The target is a bacterial DUF2383 domain-containing protein, or possibly one domain of it. Its binding site is largely helical and combines hydrophobic side chains with polar and charged ones.

Target sequence: MRFDQTRDILQHQVADYHRSLSRLYRDCTLQNASPRNRLMLDYLSDHESKLAQAIDEFMAEAPHEALDYWFKRIERPFPVADPALLDKASLTDLDRLTGAAVQFKSDLIAFYDHLLLQCDSETTTTLFQTLRDQEDKALKRLIRHAQGLADL

Starting design, a 90-residue minibinder: MSDDKDDDDDDRELEKLKYKLLVLRSYDRAWDDDDFDEFKKLLKKLRKKIKKAKSGGDSDEADEIEKMLEKLRKKVEKEEDEDEEDDDDR

In silico complex, binder last:
Amino acid sequence: MRFDQTRDILQHQVADYHRSLSRLYRDCTLQNASPRNRLMLDYLSDHESKLAQAIDEFMAEAPHEALDYWFKRIERPFPVADPALLDKASLTDLDRLTGAAVQFKSDLIAFYDHLLLQCDSETTTTLFQTLRDQEDKALKRLIRHAQGLADL
Amino acid sequence: MSDDKDDDDDDRELEKLKYKLLVLRSYDRAWDDDDFDEFKKLLKKLRKKIKKAKSGGDSDEADEIEKMLEKLRKKVEKEEDEDEEDDDDR
């Protein structure tokens, strides 16, 4: 199903993506992950859960105009929280796990970049640029978190 | 010379700022201390920009955004709640 309105993109694609990622990381934690990878998975699961809640809160408080913008045509599909990226090696290889997390965030950032190329509204551009920048900071932060764990 | 960067451009900038602040406010639950420090610096810069826009003329949107900024600043300061320093004297 394709969504072309800001409201639907945020509610049915972005928030759902974050919730799906949080579940994927949590499910991996319930498997036989190494102690170090469990710490990373807990971080990632909690992080994505908080981002889903952030989208929900924005949706509840935003003015209708912010949510009513219609993109004319979105030609890039929204990314999928693909469980195959979290394979068995991700349970014990921190670099493998971190690479998957980087890929999931990079896919969302690329989708935001695609929206920004399509957008002719200054306020909608500011909205998605801010979301994109927050995800970019989160991407850098998870890499730094993983580097700290690698020293354990 | 270039005194025609008119009030409409300033109002447009302030409205974009409003949406940026709404997103940032919603994301604060995912922030760590570094994010809060960066947000405090942004709030300072934005207050200066709003004050400048208000002295330039029409300031109704500037007043609204300033009230929202003050609510956000109080929220961020409560989150720190380490109270002691900053005594924000004068």

The site draws on two stretches of the target, from His47 to Ala66 and from Glu122 to Arg141. All structures and binding outcomes here come from computation, not measurement. Each trial makes substitutions in the binder and compares the result with the baseline, the best design so far.

## Trial 1: L22Q and R29H

Both positions lie in the binder's first helix. Leu22 rests against the target's Phe58 and Pro63, while Arg29 runs along target Lys50, Gln53 and Ala54 and forms a salt bridge with Glu57. Relative to the baseline, predicted binding deteriorates sharply, and the variant is discarded. No reliable bound structure emerges, so explanations are tentative: glutamine makes a hydrophobic contact polar, and histidine lacks arginine's reach and dependable charge.

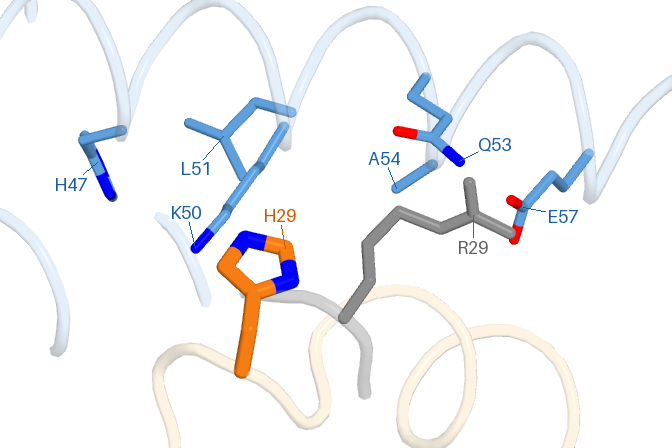
R29H near target Lys50, Gln53, Ala54 and Glu57, with the old side chain gray, the new one orange and target residues blue. Only one of the repeated predictions is pictured each time, with dashes for its possible hydrogen bonds; a bond that most other predictions lack is treated as absent in the text.

## Trial 2: K16Q and R29A

Lys16, also in the first helix, only grazes target Glu122 and Thr126, whereas Arg29 pairs with target Glu57. These substitutions are predicted to yield a much looser binder, with no dependable placement. Losing Arg29 is common to both trials so far, which suggests that it matters, although neither isolates it.

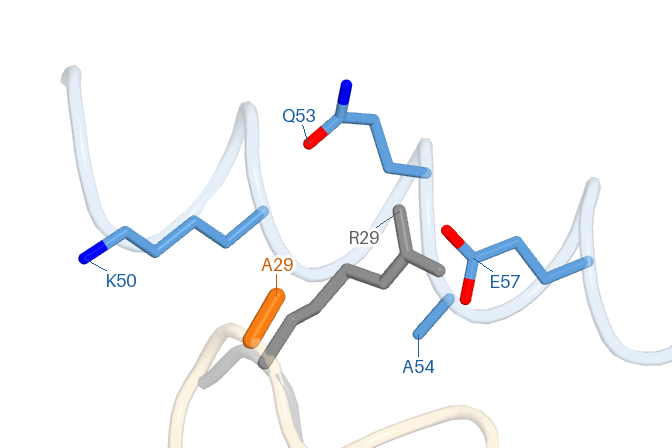
R29A with target Lys50, Gln53, Ala54 and Glu57.

## Trial 3: Y27T and D35Q

Tyr27, in the first helix, sits among target Leu51, Ala54, Ile55, Leu131 and Gln134 and hydrogen-bonds to Glu135. Asp35, in the second, forms a salt bridge with target Arg141. The calculation suggests far poorer binding and leaves the complex uncertain. Threonine probably cannot fill the ring's space, and glutamine gives up the negative charge.

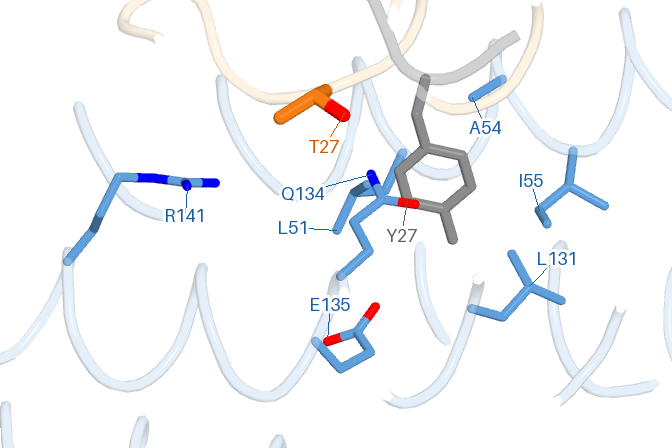
Y27T with target Leu51, Ala54, Ile55, Leu131, Gln134 and Glu135.

## Trial 4: E15K and D35E

Glu15, in the first helix, brushes target Thr123, and Asp35 pairs with target Arg141. The substitutions greatly raise predicted affinity, and both enter the baseline.

Lys15 now lies against target Thr123 and forms a salt bridge with Glu65, while the binder's Glu35 keeps the bridge to Arg141. Binder Lys16 also gains a bridge to target Glu122, although binder Glu13 approaches that same acid and Val23 loses target Leu127. Placing a positive charge beside Glu65 plausibly helps, but the longer acid at position 35 may contribute too.

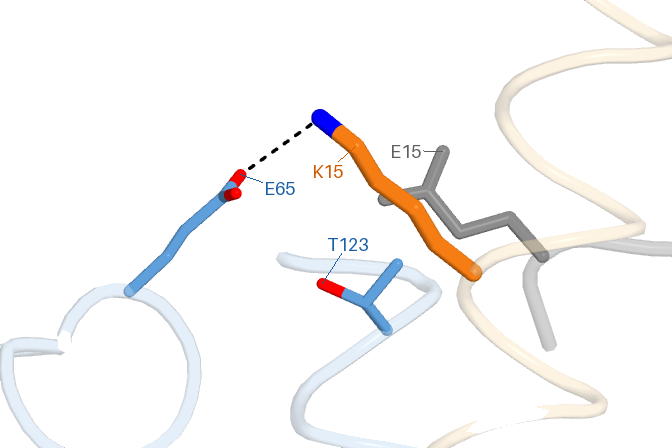
E15K with target Glu65 and Thr123.

## Trial 5: L24S, S26W and W31L

In the first helix, Leu24 contacts target Thr130 and Gln134, and Ser26 nestles against target Ala54 and Phe58, hydrogen-bonding to the latter's backbone. Trp31, in the following loop, hydrogen-bonds to target Gln134. Modelled binding deteriorates severely, with no trustworthy arrangement of the chains. Tryptophan may be too bulky for position 26, while the other substitutions remove hydrophobic surface and a hydrogen-bond donor.

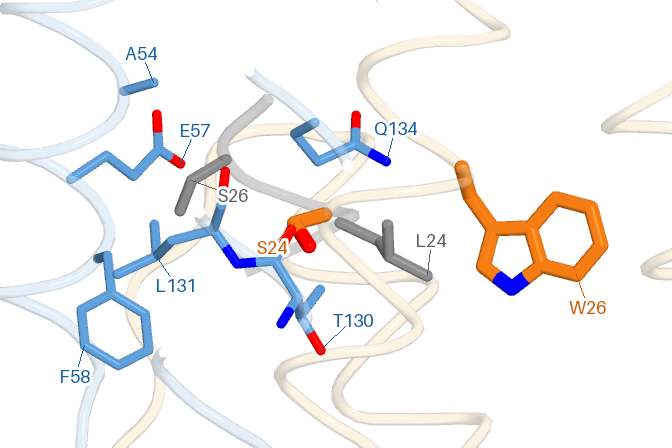
S26W and L24S, overlaid on the baseline pose, with target Ala54, Phe58, Thr130 and Gln134.

## Trial 6: K16I, S26A and E35D

Lys16 lies along target Glu122, Thr123 and Thr126, bridging to the glutamate. Ser26 hydrogen-bonds to the backbone of target Phe58, and Glu35 pairs with target Arg141. The combination is expected to yield a far looser binder, and its placement is unresolved. A branched side chain at 16 or a shorter acid at 35 might fit poorly, but the three effects cannot be separated.

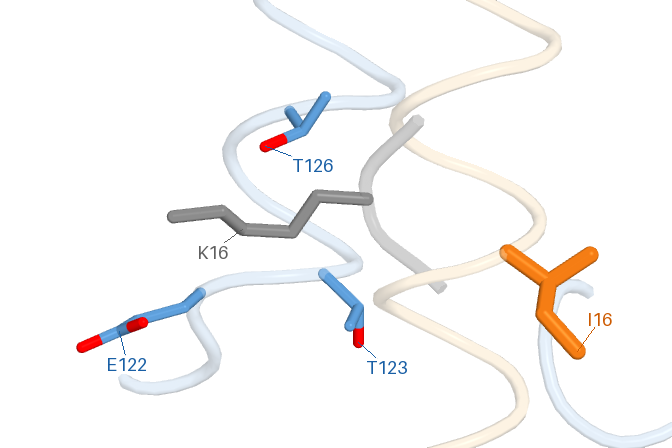
K16I, overlaid on the baseline pose, with target Glu122, Thr123 and Thr126.

## Trial 7: K20H, Y27G and E38A

Lys20, in the first helix, skims target Thr126 and Thr130. Tyr27 occupies the patch around target Leu51 and Leu131, and Glu38, in the second helix, pairs with target Lys137. Modelling suggests much poorer binding and offers no credible complex. Glycine would leave the patch empty and can destabilize a helix, while alanine cannot keep the salt bridge.

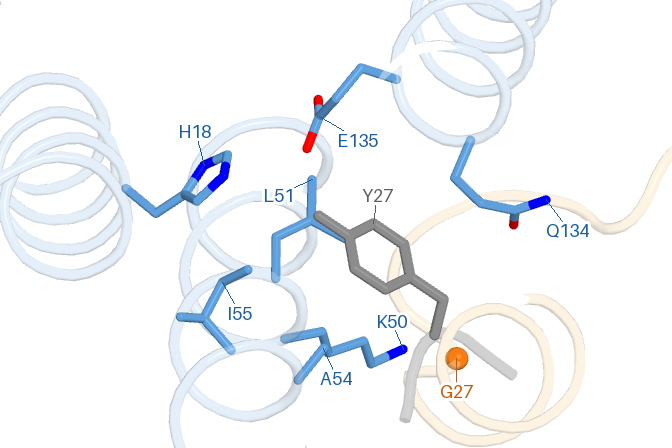
Y27G, overlaid on the baseline pose, with target Leu51, Ala54, Ile55, Gln134 and Glu135.

## Trial 8: L22I, R25A and K75H

Leu22 touches target Phe58, and Arg25, a turn further along, bridges to target Glu61. Lys75, in the third helix, makes no lasting contact with the target. These substitutions lower predicted affinity drastically and leave the binding mode unclear. Isoleucine branches closer to the backbone than leucine and may meet Phe58 poorly, although the other changes could also be responsible.

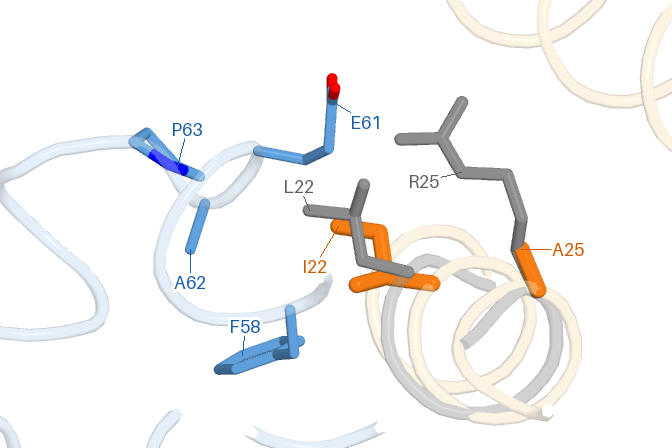
L22I and R25A, overlaid on the baseline pose, with target Phe58, Glu61, Ala62 and Pro63.

## Trial 9: K16Y and A30L

Lys16 pairs with target Glu122, and Ala30, at the end of the first helix, hydrogen-bonds through its backbone to target Arg141. Computed binding deteriorates steeply, without a dependable bound structure. Tyrosine or leucine may be the wrong shape for its surroundings, but the contacts do not reveal the cause.

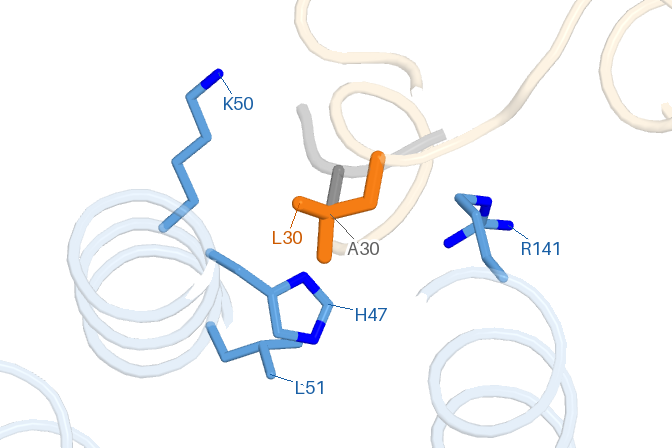
A30L with target His47, Lys50, Leu51 and Arg141.

## Trial 10: K15R and E35Y

Lys15 and Glu35 form salt bridges with target Glu65 and Arg141, respectively. Replacing them is predicted to yield a much looser binder whose position is uncertain. Arginine preserves the positive charge, so losing the acid at 35 is the likelier cause, though it is not tested alone.

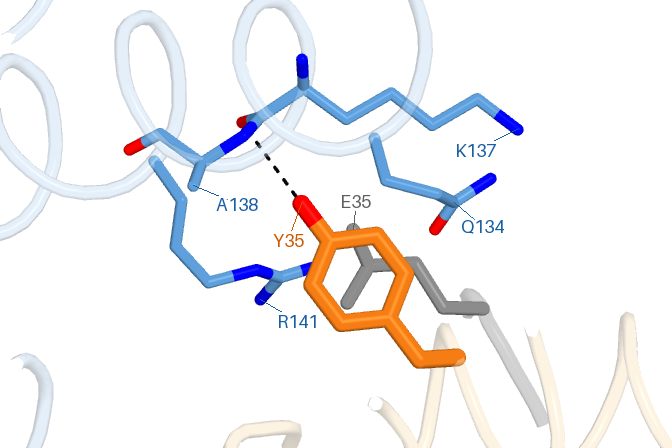
E35Y with target Gln134, Lys137, Ala138 and Arg141.

## Trial 11: S26K and W31T

Ser26 fits against target Ala54 and Phe58, and Trp31 leans on and hydrogen-bonds to target Gln134. The calculation suggests far poorer binding and cannot place the binder reliably. As in trial 5, position 26 grows while Trp31 disappears, so crowding, loss of the indole ring or both could be at work.

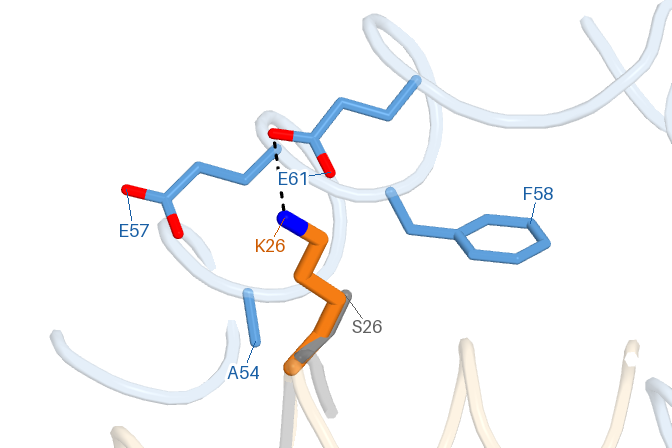
S26K with target Ala54, Glu57, Phe58 and Glu61.

## Trial 12: K16E and Y27I

Lys16 bridges to target Glu122, while Tyr27 spans target Leu51, Ala54, Ile55 and Leu131. The pair greatly lowers expected affinity, and no convincing complex appears. Glutamate brings like charges together, and isoleucine, though hydrophobic, lacks the ring's reach and flat face. Either could be costly.

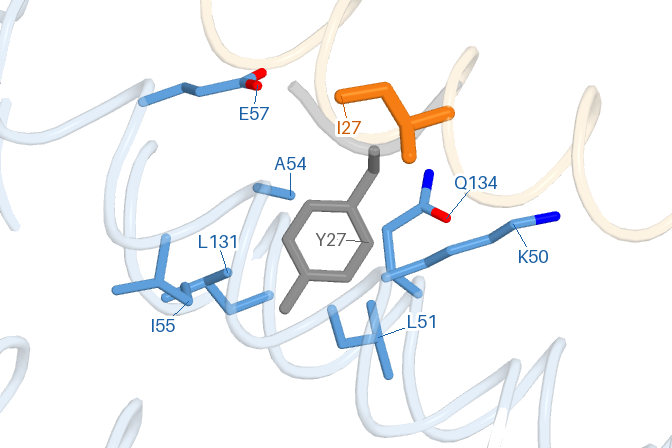
Y27I with target Leu51, Ala54, Ile55, Leu131 and Gln134.

## Trial 13: K16E and A30F

Lys16 again starts out paired with target Glu122, and Ala30 reaches target Arg141 only through its backbone. Predicted binding improves, and both substitutions are carried forward.

Phe30 now rests against target His47, Lys50 and Leu51. Glu16 keeps its contacts with target Glu122, Thr123 and Thr126, but a like-charge approach replaces the salt bridge. Binder Glu35 gains a bridge to target Lys137, and binder Glu13 no longer crowds Glu122, while Leu24 and Tyr27 lose target Gln134 and Ile55, respectively. The new aromatic contact is the likeliest source of the gain. Since K16E is tolerated here, Y27I becomes the stronger suspect in trial 12.

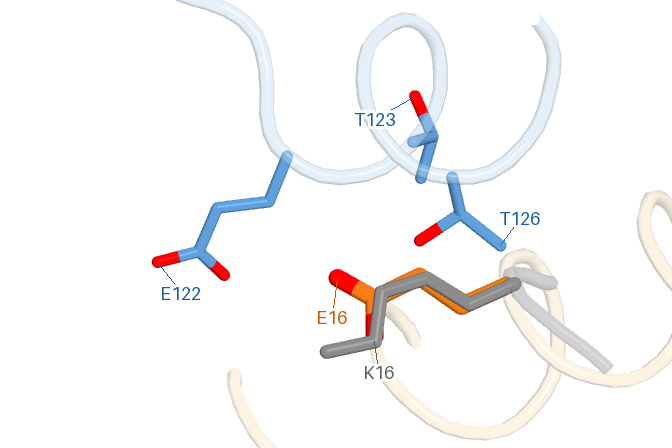
K16E with target Glu122, Thr123 and Thr126.

## Trial 14: K15Y and S26N

Lys15 pairs with target Glu65, and Ser26 sits close against target Ala54 and Phe58. The substitutions are predicted to yield a far looser binder, with no well-defined placement. Tyrosine forfeits the salt bridge, and even asparagine may be too large at position 26.

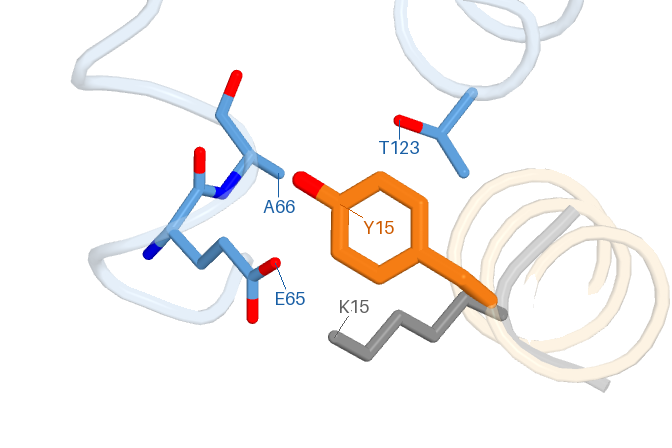
K15Y, overlaid on the baseline pose, with target Glu65, Ala66 and Thr123.

## Trial 15: S26A, I65A and D83Y

Ser26 hydrogen-bonds to the backbone of target Phe58. The binder's Ile65 and Asp83, both in its third helix, have no persistent target contacts. Modelling suggests better binding, and all three substitutions join the baseline.

Ala26 still touches target Ala54 and Phe58 without the hydrogen bond, while Ala65 and Tyr83 stay out of the interface. Binder Lys20 gains contact with target Thr130, and binder Glu61 comes near the like-charged target Glu65. Alanine is small, nonpolar and favors helices, so it may suit position 26, but indirect effects of the other changes remain possible. Its tolerance here points toward K16I or E35D in trial 6.

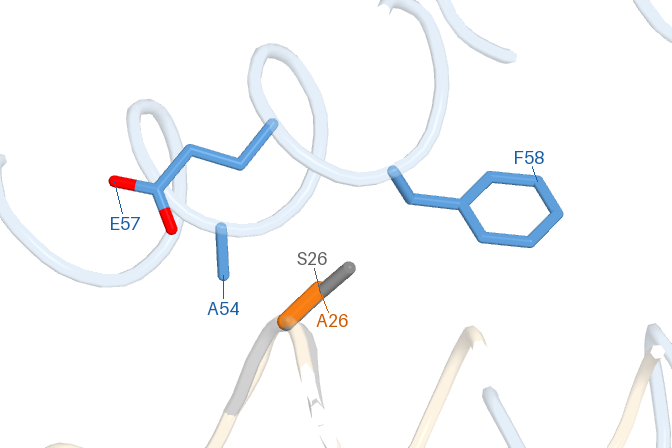
S26A with target Ala54, Glu57 and Phe58.

## Trial 16: R25A, Y27F and M68F

Arg25 now only grazes target Glu61, and Tyr27 contacts target Leu51, Ala54, Leu131 and Gln134. Met68, in the third helix, has no regular partner on the target. The substitutions keep predicted affinity at about the baseline level, and none is adopted.

Phe27 retains the same contacts, suggesting that the ring matters more than the hydroxyl. Ala25 and Phe68 do not engage the target. Binder Leu22 and Arg29 gain contact with target Glu61 and Gln53, respectively, while binder Asp28 nears the like-charged target Glu57. Arg25 appears dispensable in this baseline.

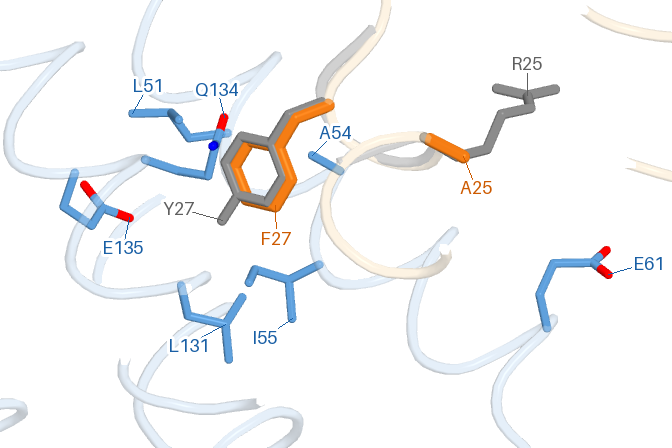
Y27F and R25A with target Leu51, Ala54, Glu61, Leu131 and Gln134.

## The resulting design

The best design comes from trial 15 and carries E15K, K16E, S26A, A30F, D35E, I65A and D83Y. It is predicted to bind far better than the starting design, and its interface is modelled with confidence.

Final sequence: MSDDKDDDDDDRELKELKYKLLVLRAYDRFWDDDEFDEFKKLLKKLRKKIKKAKSGGDSDEADEAEKMLEKLRKKVEKEEDEYEEDDDDR

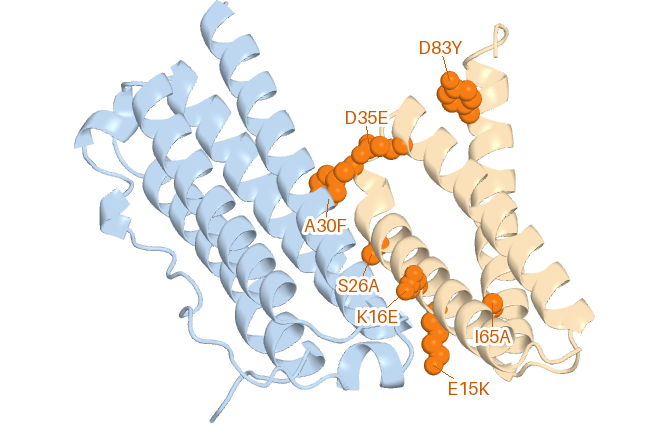
The final complex, with the target pale blue, the binder pale orange and side chains that differ from the start as orange spheres.

The predictions favor a binder whose first helix presents a hydrophobic face. Its Tyr19 covers target Pro63, Ala66 and Thr123, its Leu22 and Val23 meet target Phe58, and its Leu24 meets target Thr130. Position 26 suits a small residue, alanine or serine. Position 27 suits an aromatic ring between target Leu51 and Leu131, and phenylalanine at 30 extends the contact to target His47 and Lys50.

Around this face, the predictions favor complementary charges: binder Arg12 with target Glu122, Lys15 with Glu65, Arg29 with Glu57, and Glu35 with Lys137 and Arg141. Position 16 can accept either charge, given suitable changes elsewhere.

Because every trial combines substitutions, these preferences remain inferences. The predictions argue against enlarging position 26 beyond serine, removing the ring at 27, replacing Leu22 or Trp31, and giving up the charges at 15, 29 and 35.